# Mutations at the Interface between an Antibody Fv and Undecaprenyl-Diphosphatase

The target is undecaprenyl-diphosphatase from Cytophagales.

Target sequence: MLEAIKQADREGFLWLNGHHAEWLDVVMYWVSDRWIWIPFYLWLIYLIFRTYGRQGWVLLLGLVVATALADRISSGFFKPYFERLRPCHDPLLADRVHLLQAHCGGTYGFISSHAANTFALATYLWLAWRKKIPASALLFAWATLVSYSRIYAGVHFPLDVLTGGLLGVGLAFLCFRSVAWIEERYRPIKT

Starting antibody, heavy and light variable domains: VH: QVQLVQSGAEVKKPGSSVKVSCKASGGTFRYGSISWVRQAPGQGLEWMGGIFLYDGVTNYAQKFQGRVTITADESTSTAYMELSSLRSEDTAVYYCARYTMLKLDDGYTYVNGLAIWGQGTTVTVSS VL: QSALTQPASVSASPGQSITISCTGTSSDIYYYNYISWYQQHPGKAPKLLIFDVNQRPSGVSHRFSGSKSGNTASLTISGLQAEDEADYYCSSRRYYNKQVFGTGTKVTVL

Every structure described here is a computed model, and every change in binding is a computational model's judgement of those predicted interfaces, not a measurement. Residues are numbered sequentially along each chain.

## Light-chain loops CDR-L1 and CDR-L3

The first candidate combines light Y32G + Y95F. In the starting design, which is also the first working design, light Tyr32 hydrogen-bonds to the target's Asp25 and packs against His98 and Leu100, while light Tyr95 packs against His20 and His98. In silico, the double mutant's affinity is on par with that of the working design, which stays unchanged. Gly32 makes no lasting contact and Phe95 keeps only His20. Light Asn33 gains hydrogen bonds to the backbone of the target's Leu99, Leu100 and Ala102, which may offset the losses.

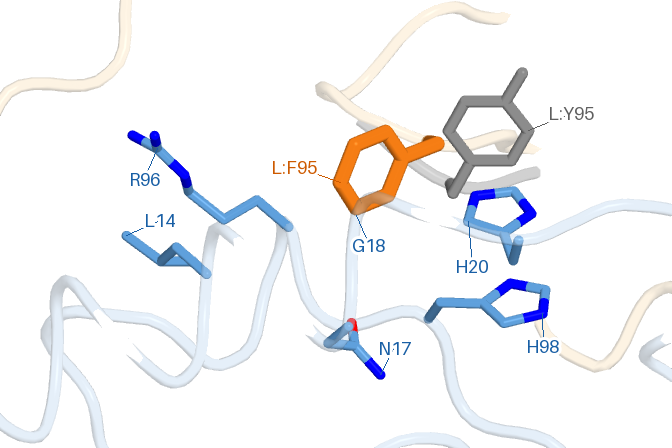
Close-up of light Y95F near the target's His20 and His98, with the old side chain in gray, the new one in orange and the target's residues in blue. These views use one predicted model apiece and draw its polar contacts as dashes; the discussion ignores those that don't recur across predictions.

## Heavy-chain loops and the target's Leu92–Arg96 segment

The next candidate carries heavy Y54R + Y110L. Heavy Tyr54, in CDR-H2, hydrogen-bonds to the target's Gln7 and packs on Leu92; heavy Tyr110, in CDR-H3, packs on Ala94 and Asp95 and hydrogen-bonds to Asp95. Carrying both mutations, the complex appears less stable than the working design, which is retained. The model gives no reliable placement for either new side chain. Arginine is charged and lacks tyrosine's aromatic ring, so it may suit Leu92 less well, but the two mutations cannot be separated here.

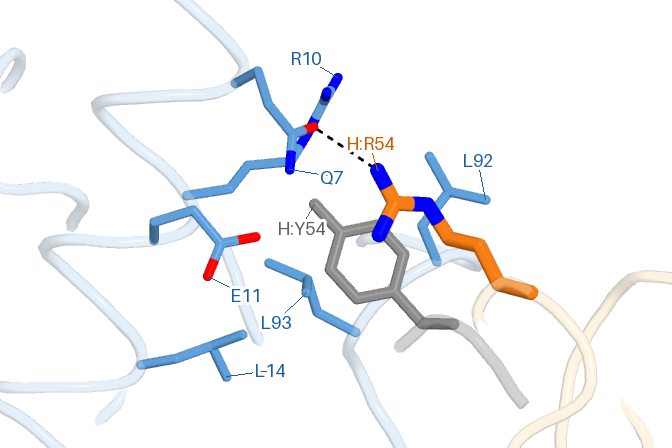
Close-up of heavy Y54R, with the target's Gln7, Arg10, Leu14 and Leu92 among the residues drawn.

Heavy F52Y + Y54R pairs the same arginine with a change at a neighbouring CDR-H2 position. Heavy Phe52 packs on the target's Asp95 and Arg96, and Tyr54 has the contacts just described. The double mutant should bind the target less avidly than the working design, which again stands. The new contacts cannot be read with confidence. Y54R is common to both of these weaker candidates, which casts doubt on arginine at this position without proving it responsible.

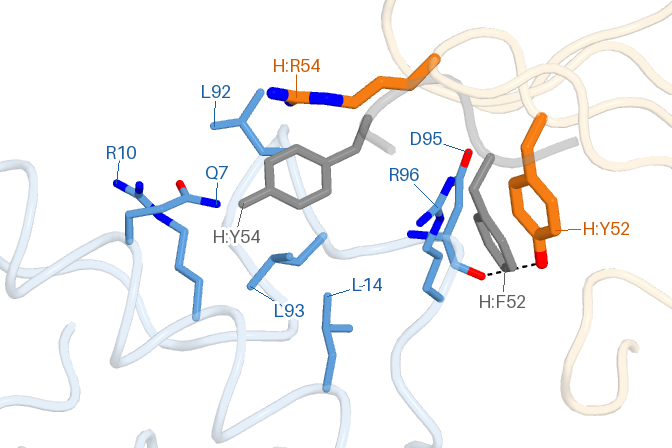
Close-up of heavy F52Y and Y54R, with the target's Gln7, Leu92, Asp95 and Arg96 among the residues drawn.

Heavy S33T is then joined by light Y30R. Heavy Ser33, in CDR-H1, hydrogen-bonds to the target's Asp95 through both its backbone and its side chain; light Tyr30, in CDR-L1, hydrogen-bonds to Gln101 through its backbone. In silico, the affinity of this variant declines relative to the working design, which is kept. Neither replacement settles into a trustworthy position. Threonine retains the hydroxyl group, so its extra bulk is one possible cause, though Y30R may be equally to blame.

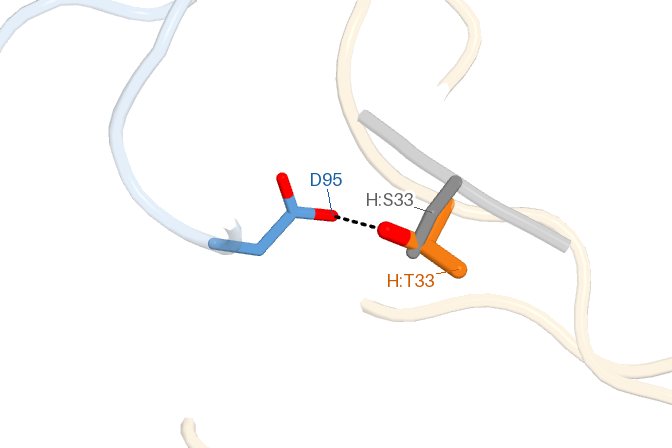
Close-up of heavy S33T beside the target's Asp95.

## CDR-H3 and the light-chain contacts

Heavy Y108S + light Y34S shortens two aromatic side chains. Heavy Tyr108, in CDR-H3, only grazes the target's His89, whereas light Tyr34 packs on Leu99. Carrying both mutations, the complex appears as stable as the working design, which does not change. Ser108 now lightly touches Thr107, and Ser34 has no lasting contact. Perhaps neither tyrosine contributes much, although two opposing effects could also cancel.

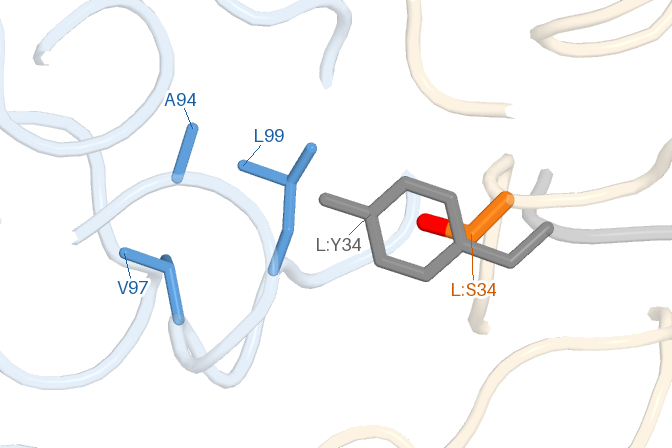
Close-up of light Y34S, with the target's Ala94, Val97 and Leu99.

The following candidate is heavy S33N + D106T with light N97K. Heavy Ser33 still holds Asp95 as before, heavy Asp106 has no lasting contact, and light Asn97, in CDR-L3, only brushes Asp95. The triple mutant should bind the target less avidly than the working design, which remains in place. None of the three new residues can be positioned reliably. Asparagine is larger than serine and may fit poorly beside Asp95, but the other mutations leave this unresolved.

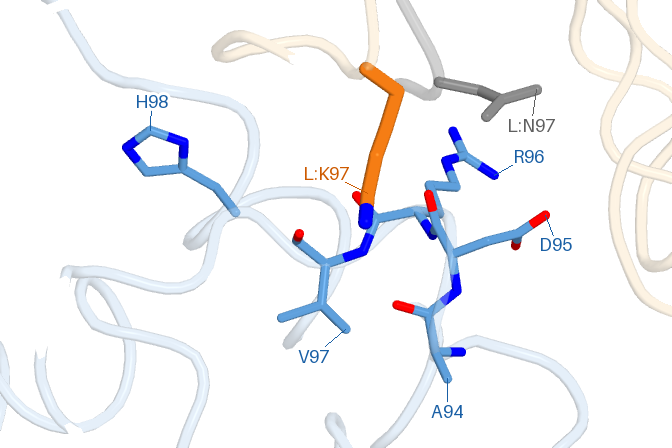
Close-up of light N97K, with the variant laid onto the earlier design's pose, near the target's Asp95 and Arg96.

Heavy M101Y + light Y95R changes both CDR-H3 and CDR-L3. Heavy Met101 makes slight contact with the target's Pro91, and light Tyr95 packs on His20 and His98. In silico, the variant's affinity improves over the working design, and both mutations are carried forward. Tyr101 now packs on Pro91. Arg95 forms a salt bridge with Asp25, hydrogen-bonds to His20 and packs on His20, Ala21 and Glu22. Light Tyr96 and Asn97 also gain hydrogen bonds to the backbone of His20 and Arg96, respectively, while heavy Tyr110 loses its bond to Asp95. The positive charge of Arg95 plausibly suits this acidic patch, although M101Y may share the credit.

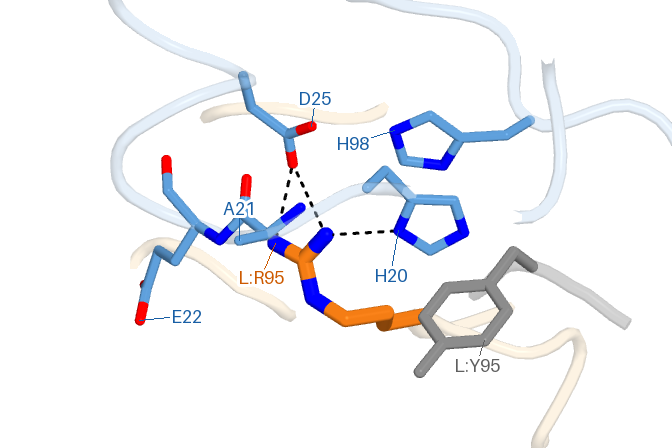
Close-up of light Y95R, with the target's His20, Ala21, Glu22, Asp25 and His98.

From this new working design, heavy D55Y is combined with light Y32S + Y96W. Heavy Asp55 forms a salt bridge with the target's Arg96; light Tyr32 hydrogen-bonds to Asp25 and packs on His98; light Tyr96 packs on His20 and hydrogen-bonds to its backbone. Carrying all three mutations, the complex appears far less stable than the working design, which is retained. No new contact can be assigned with confidence. Tyrosine cannot replace the negative charge of Asp55 opposite Arg96, a likely but unisolated part of the loss.

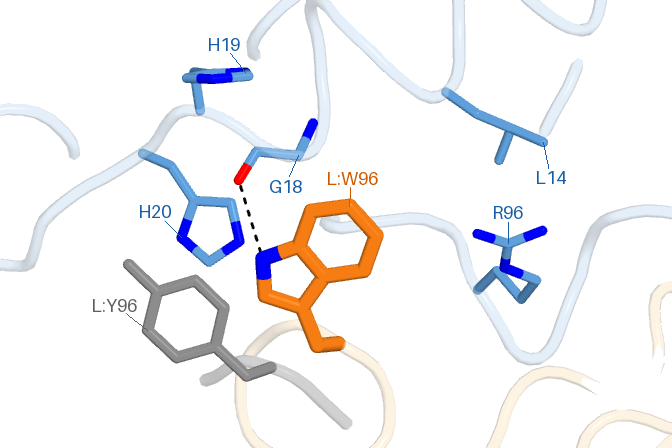
Close-up of light Y96W, with the target's Leu14, Gly18, His19, His20 and Arg96.

## CDR-H3, CDR-L1 and the target's two loops

Heavy Y110L + light Y30N follows. Heavy Tyr110 now packs on the target's Pro91, Ala94 and Asp95, while light Tyr30 packs on Gln101 and hydrogen-bonds to it through its backbone. The double mutant should bind the target just as the working design does, so nothing is carried forward. Leu110 keeps its packing on Asp95, and Asn30 has no lasting contact. Heavy Tyr101 gains a hydrogen bond to the backbone of Pro91, but light Asn33 and Asn97 lose theirs to Gln101 and Arg96. These gains and losses may balance.

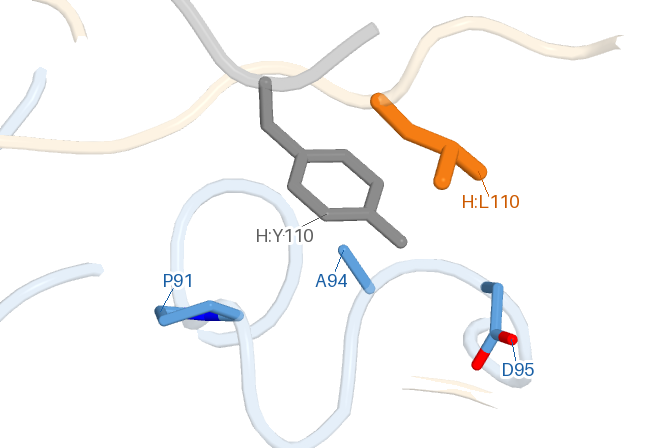
Close-up of heavy Y110L, with the target's Pro91, Ala94 and Asp95.

Heavy T109S + Y110L with light R94Q retains the leucine but changes its companions. Heavy Thr109 and light Arg94 have no lasting contacts, and Tyr110 packs as before. In silico, this variant's affinity declines relative to the working design, which stays. Leu110 packs on Ala94 and Asp95, Tyr101 again bonds to the backbone of Pro91, and Ser109 and Gln94 remain without lasting contacts. Light Asn33 loses its bond to Gln101, and light Arg95 its bond to His20. These polar losses may contribute, but their origin is unclear.

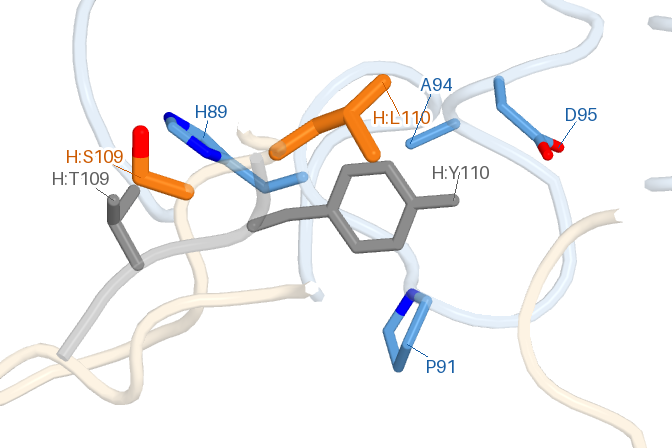
Close-up of heavy T109S and Y110L, with the target's His89, Pro91, Ala94 and Asp95.

Heavy G32K + Y54W is tested with light R95T. Heavy Gly32 shares a backbone-to-backbone hydrogen bond with the target's Pro91. Heavy Tyr54 now packs on Arg10, Leu14, Leu92 and Leu93 and hydrogen-bonds to Glu11, and light Arg95 retains its salt bridge with Asp25. Carrying these mutations, the complex appears much less stable than the working design, which is unchanged. The new side chains have no dependable placement. Threonine is uncharged and cannot maintain the salt bridge, but the larger residues at heavy 32 and 54 may also contribute.

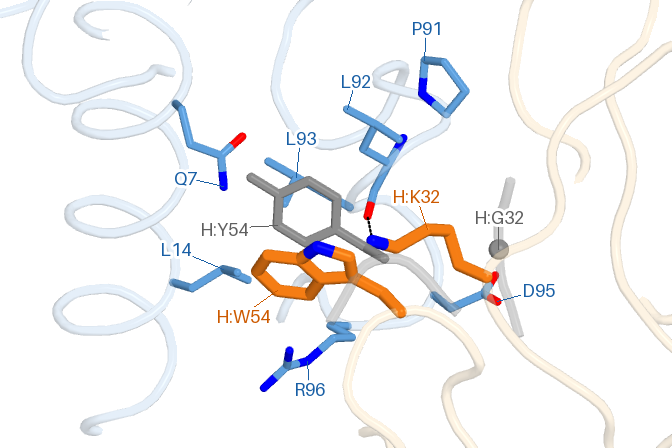
Close-up of heavy G32K and Y54W, with the target's Leu14, Pro91, Leu92 and Leu93 among the residues drawn.

Heavy T109S + light Y30N brings together two mutations already seen in other company. Thr109 has no lasting contact, and light Tyr30 touches Gln101 as before. The double mutant should bind the target less avidly than the working design, which stands. Neither new residue makes a lasting contact; Tyr110 loses its packing on Pro91, and Arg95 loses its hydrogen bond to His20 and its packing on Ala21. Since Y30N with Y110L is predicted to be neutral, suspicion falls on T109S, though the contacts do not explain why.

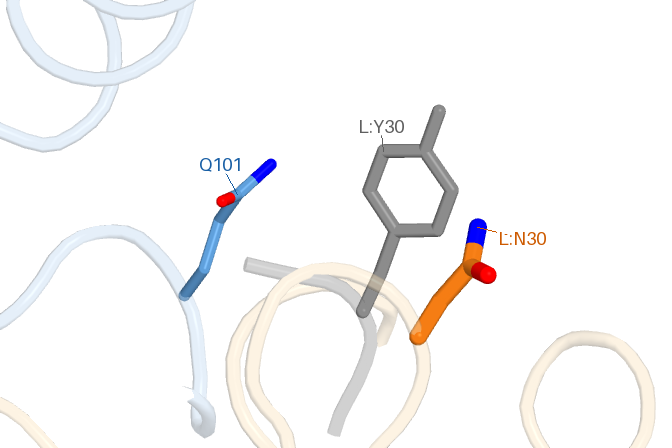
Close-up of light Y30N beside the target's Gln101.

Heavy Y54F is combined with light Y31Q + N97D. Heavy Tyr54 has the packing and Glu11 bond described above. Light Tyr31 packs on Glu22 and Val26 and shares a backbone-to-backbone hydrogen bond with Gln101; light Asn97 packs on Arg96 and bonds to its backbone. In silico, the triple mutant's affinity declines relative to the working design, which is kept. Phe54 preserves the packing and adds Gln7, but the Glu11 bond disappears. Gln31 and Asp97 make only fleeting contacts. Phenylalanine lacks tyrosine's hydroxyl group, a plausible contributor among several losses.

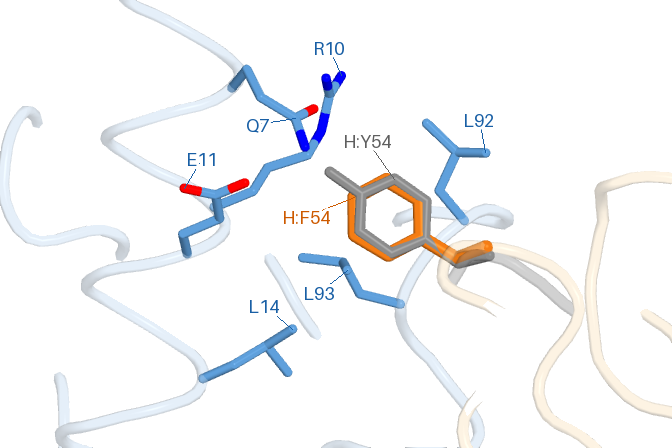
Close-up of heavy Y54F, with the target's Gln7, Arg10, Glu11, Leu14, Leu92 and Leu93.

Heavy Y110L + light I29D + Y30N adds one mutation to a pair already examined. Tyr110 and Tyr30 have their earlier contacts, while light Ile29 has no lasting one. Carrying all three, the complex appears more stable than the working design, and the three mutations are carried forward. Leu110 packs on Ala94 and Asp95, and Tyr101 bonds to the backbone of Pro91. Asn30 now hydrogen-bonds to Asp25 and to the backbone of Gln101, whereas Asp29 barely reaches Gln101. Light Asp28 lies unfavourably near Glu22 and Asp25, and light Tyr32 loses its contacts with Asp25 and His98. As the pair without I29D is predicted to be neutral, the gain appears to depend on I29D in this context, perhaps because a polar residue suits this site better than isoleucine.

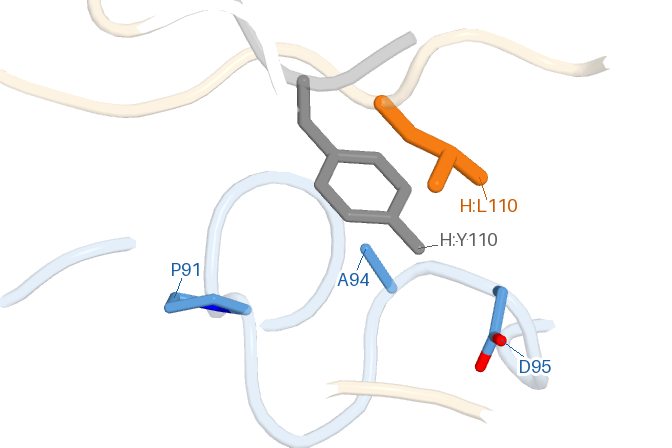
Close-up of heavy Y110L, with the target's Pro91, Ala94 and Asp95.

## CDR-H1, CDR-H3 and the acidic patch

Heavy D106N + light R95Y is built on the updated working design. Heavy Asp106 packs on the target's Tyr108 and hydrogen-bonds to it through its backbone; light Arg95 engages His20, Ala21, Glu22 and Asp25. The double mutant should bind the target far less avidly than the working design, which remains. Asn106 hydrogen-bonds to Glu83 and Tyr108, while Tyr95 packs only on His20 and His98. Losing the positive charge opposite Asp25 is a likely cause, although D106N is not excluded.

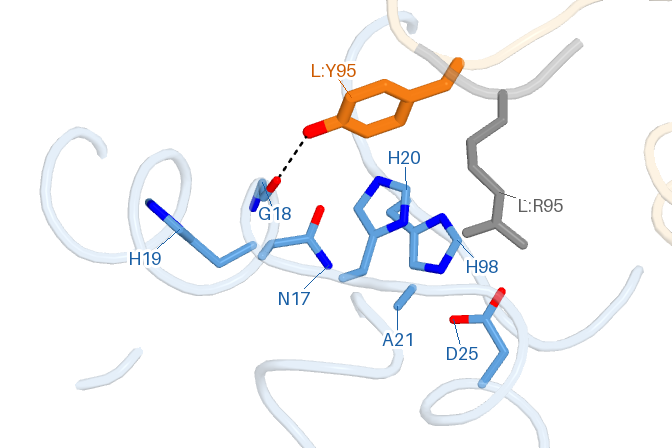
Close-up of light R95Y, with the target's His20, Ala21, Asp25 and His98 among the residues drawn.

Heavy S33G + T109I alters CDR-H1 and CDR-H3. Ser33 hydrogen-bonds to Asp95 through backbone and side chain, and Thr109 lightly touches His89. In silico, the variant's affinity declines sharply relative to the working design, which is retained. The modelled contacts are too uncertain to interpret. Glycine has no side-chain hydroxyl to offer Asp95, which may explain part of the loss; T109I may account for the rest.

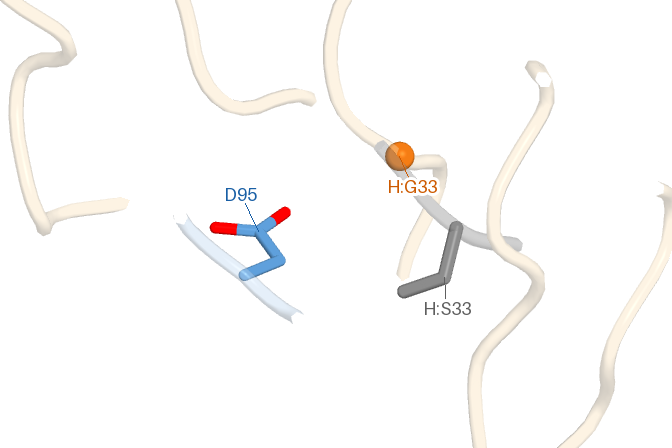
Close-up of heavy S33G beside the target's Asp95.

Heavy Y101F + light D29V revisits two altered positions. Heavy Tyr101 packs on Pro91 and Ala94 and hydrogen-bonds to the backbone of Pro91; light Asp29 barely meets Gln101. Carrying both mutations, the complex appears less stable than the working design, which does not change. Phe101 packs only on Pro91, Val29 has no lasting contact, and Asn30 loses its bond to Asp25. Without a hydroxyl group, phenylalanine cannot replace the Pro91 bond, a plausible but unisolated cause. The loss comes even though Asp28 no longer crowds the acidic residues.

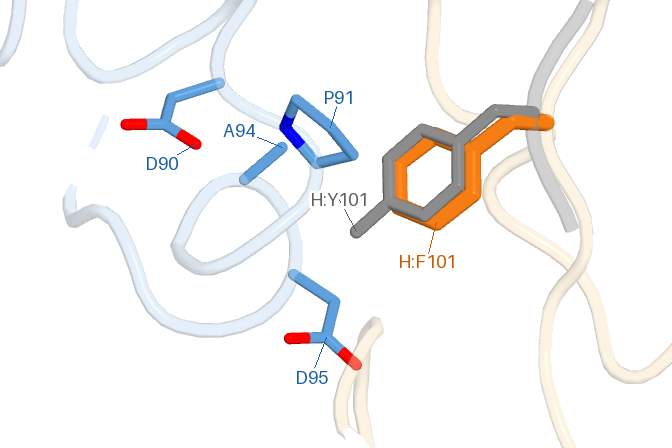
Close-up of heavy Y101F, with the target's Asp90, Pro91, Ala94 and Asp95.

## The final complex

The best design overall carries heavy M101Y + Y110L and light I29D + Y30N + Y95R. Its predicted affinity is far better than that of the starting antibody, with moderate confidence in the modelled interface.

Final antibody, heavy and light variable domains: VH: QVQLVQSGAEVKKPGSSVKVSCKASGGTFRYGSISWVRQAPGQGLEWMGGIFLYDGVTNYAQKFQGRVTITADESTSTAYMELSSLRSEDTAVYYCARYTYLKLDDGYTLVNGLAIWGQGTTVTVSS VL: QSALTQPASVSASPGQSITISCTGTSSDDNYYNYISWYQQHPGKAPKLLIFDVNQRPSGVSHRFSGSKSGNTASLTISGLQAEDEADYYCSSRRRYNKQVFGTGTKVTVL

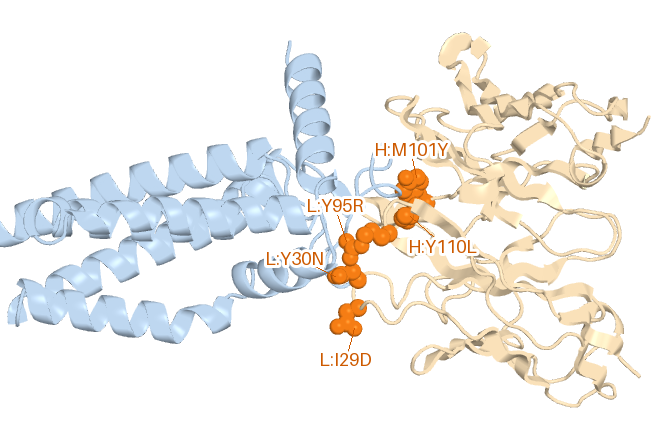
The whole final complex, with the target in pale blue, the binder in pale orange and the side chains that differ from the start as orange spheres.

## What this target favours in a binder

The predictions favour a positive side chain at light 95, where arginine can meet the target's Asp25 and Glu22; both later replacements, threonine and tyrosine, accompany large predicted losses. On the heavy chain, they favour tyrosine at 54, whose ring packs on the Leu92 region and whose hydroxyl can add a polar contact. Arginine, tryptophan and phenylalanine all appear in weaker candidates there. Small, hydroxyl-bearing serine is the best supported choice at heavy 33, facing Asp95, since threonine, asparagine and glycine all accompany losses.

Tyrosine at heavy 101 suits Pro91, and an acidic residue at heavy 55 suits Arg96, though each inference rests on combined mutations. Leucine is acceptable at heavy 110, and asparagine at light 30 appears useful alongside aspartate at light 29. Threonine at heavy 109 is best left alone, for reasons the contacts do not reveal. The main things to avoid are losing the charge pairs with Asp25 and Arg96, adding bulk beside Asp95 and removing the aromatic hydroxyls near Pro91 and Leu92.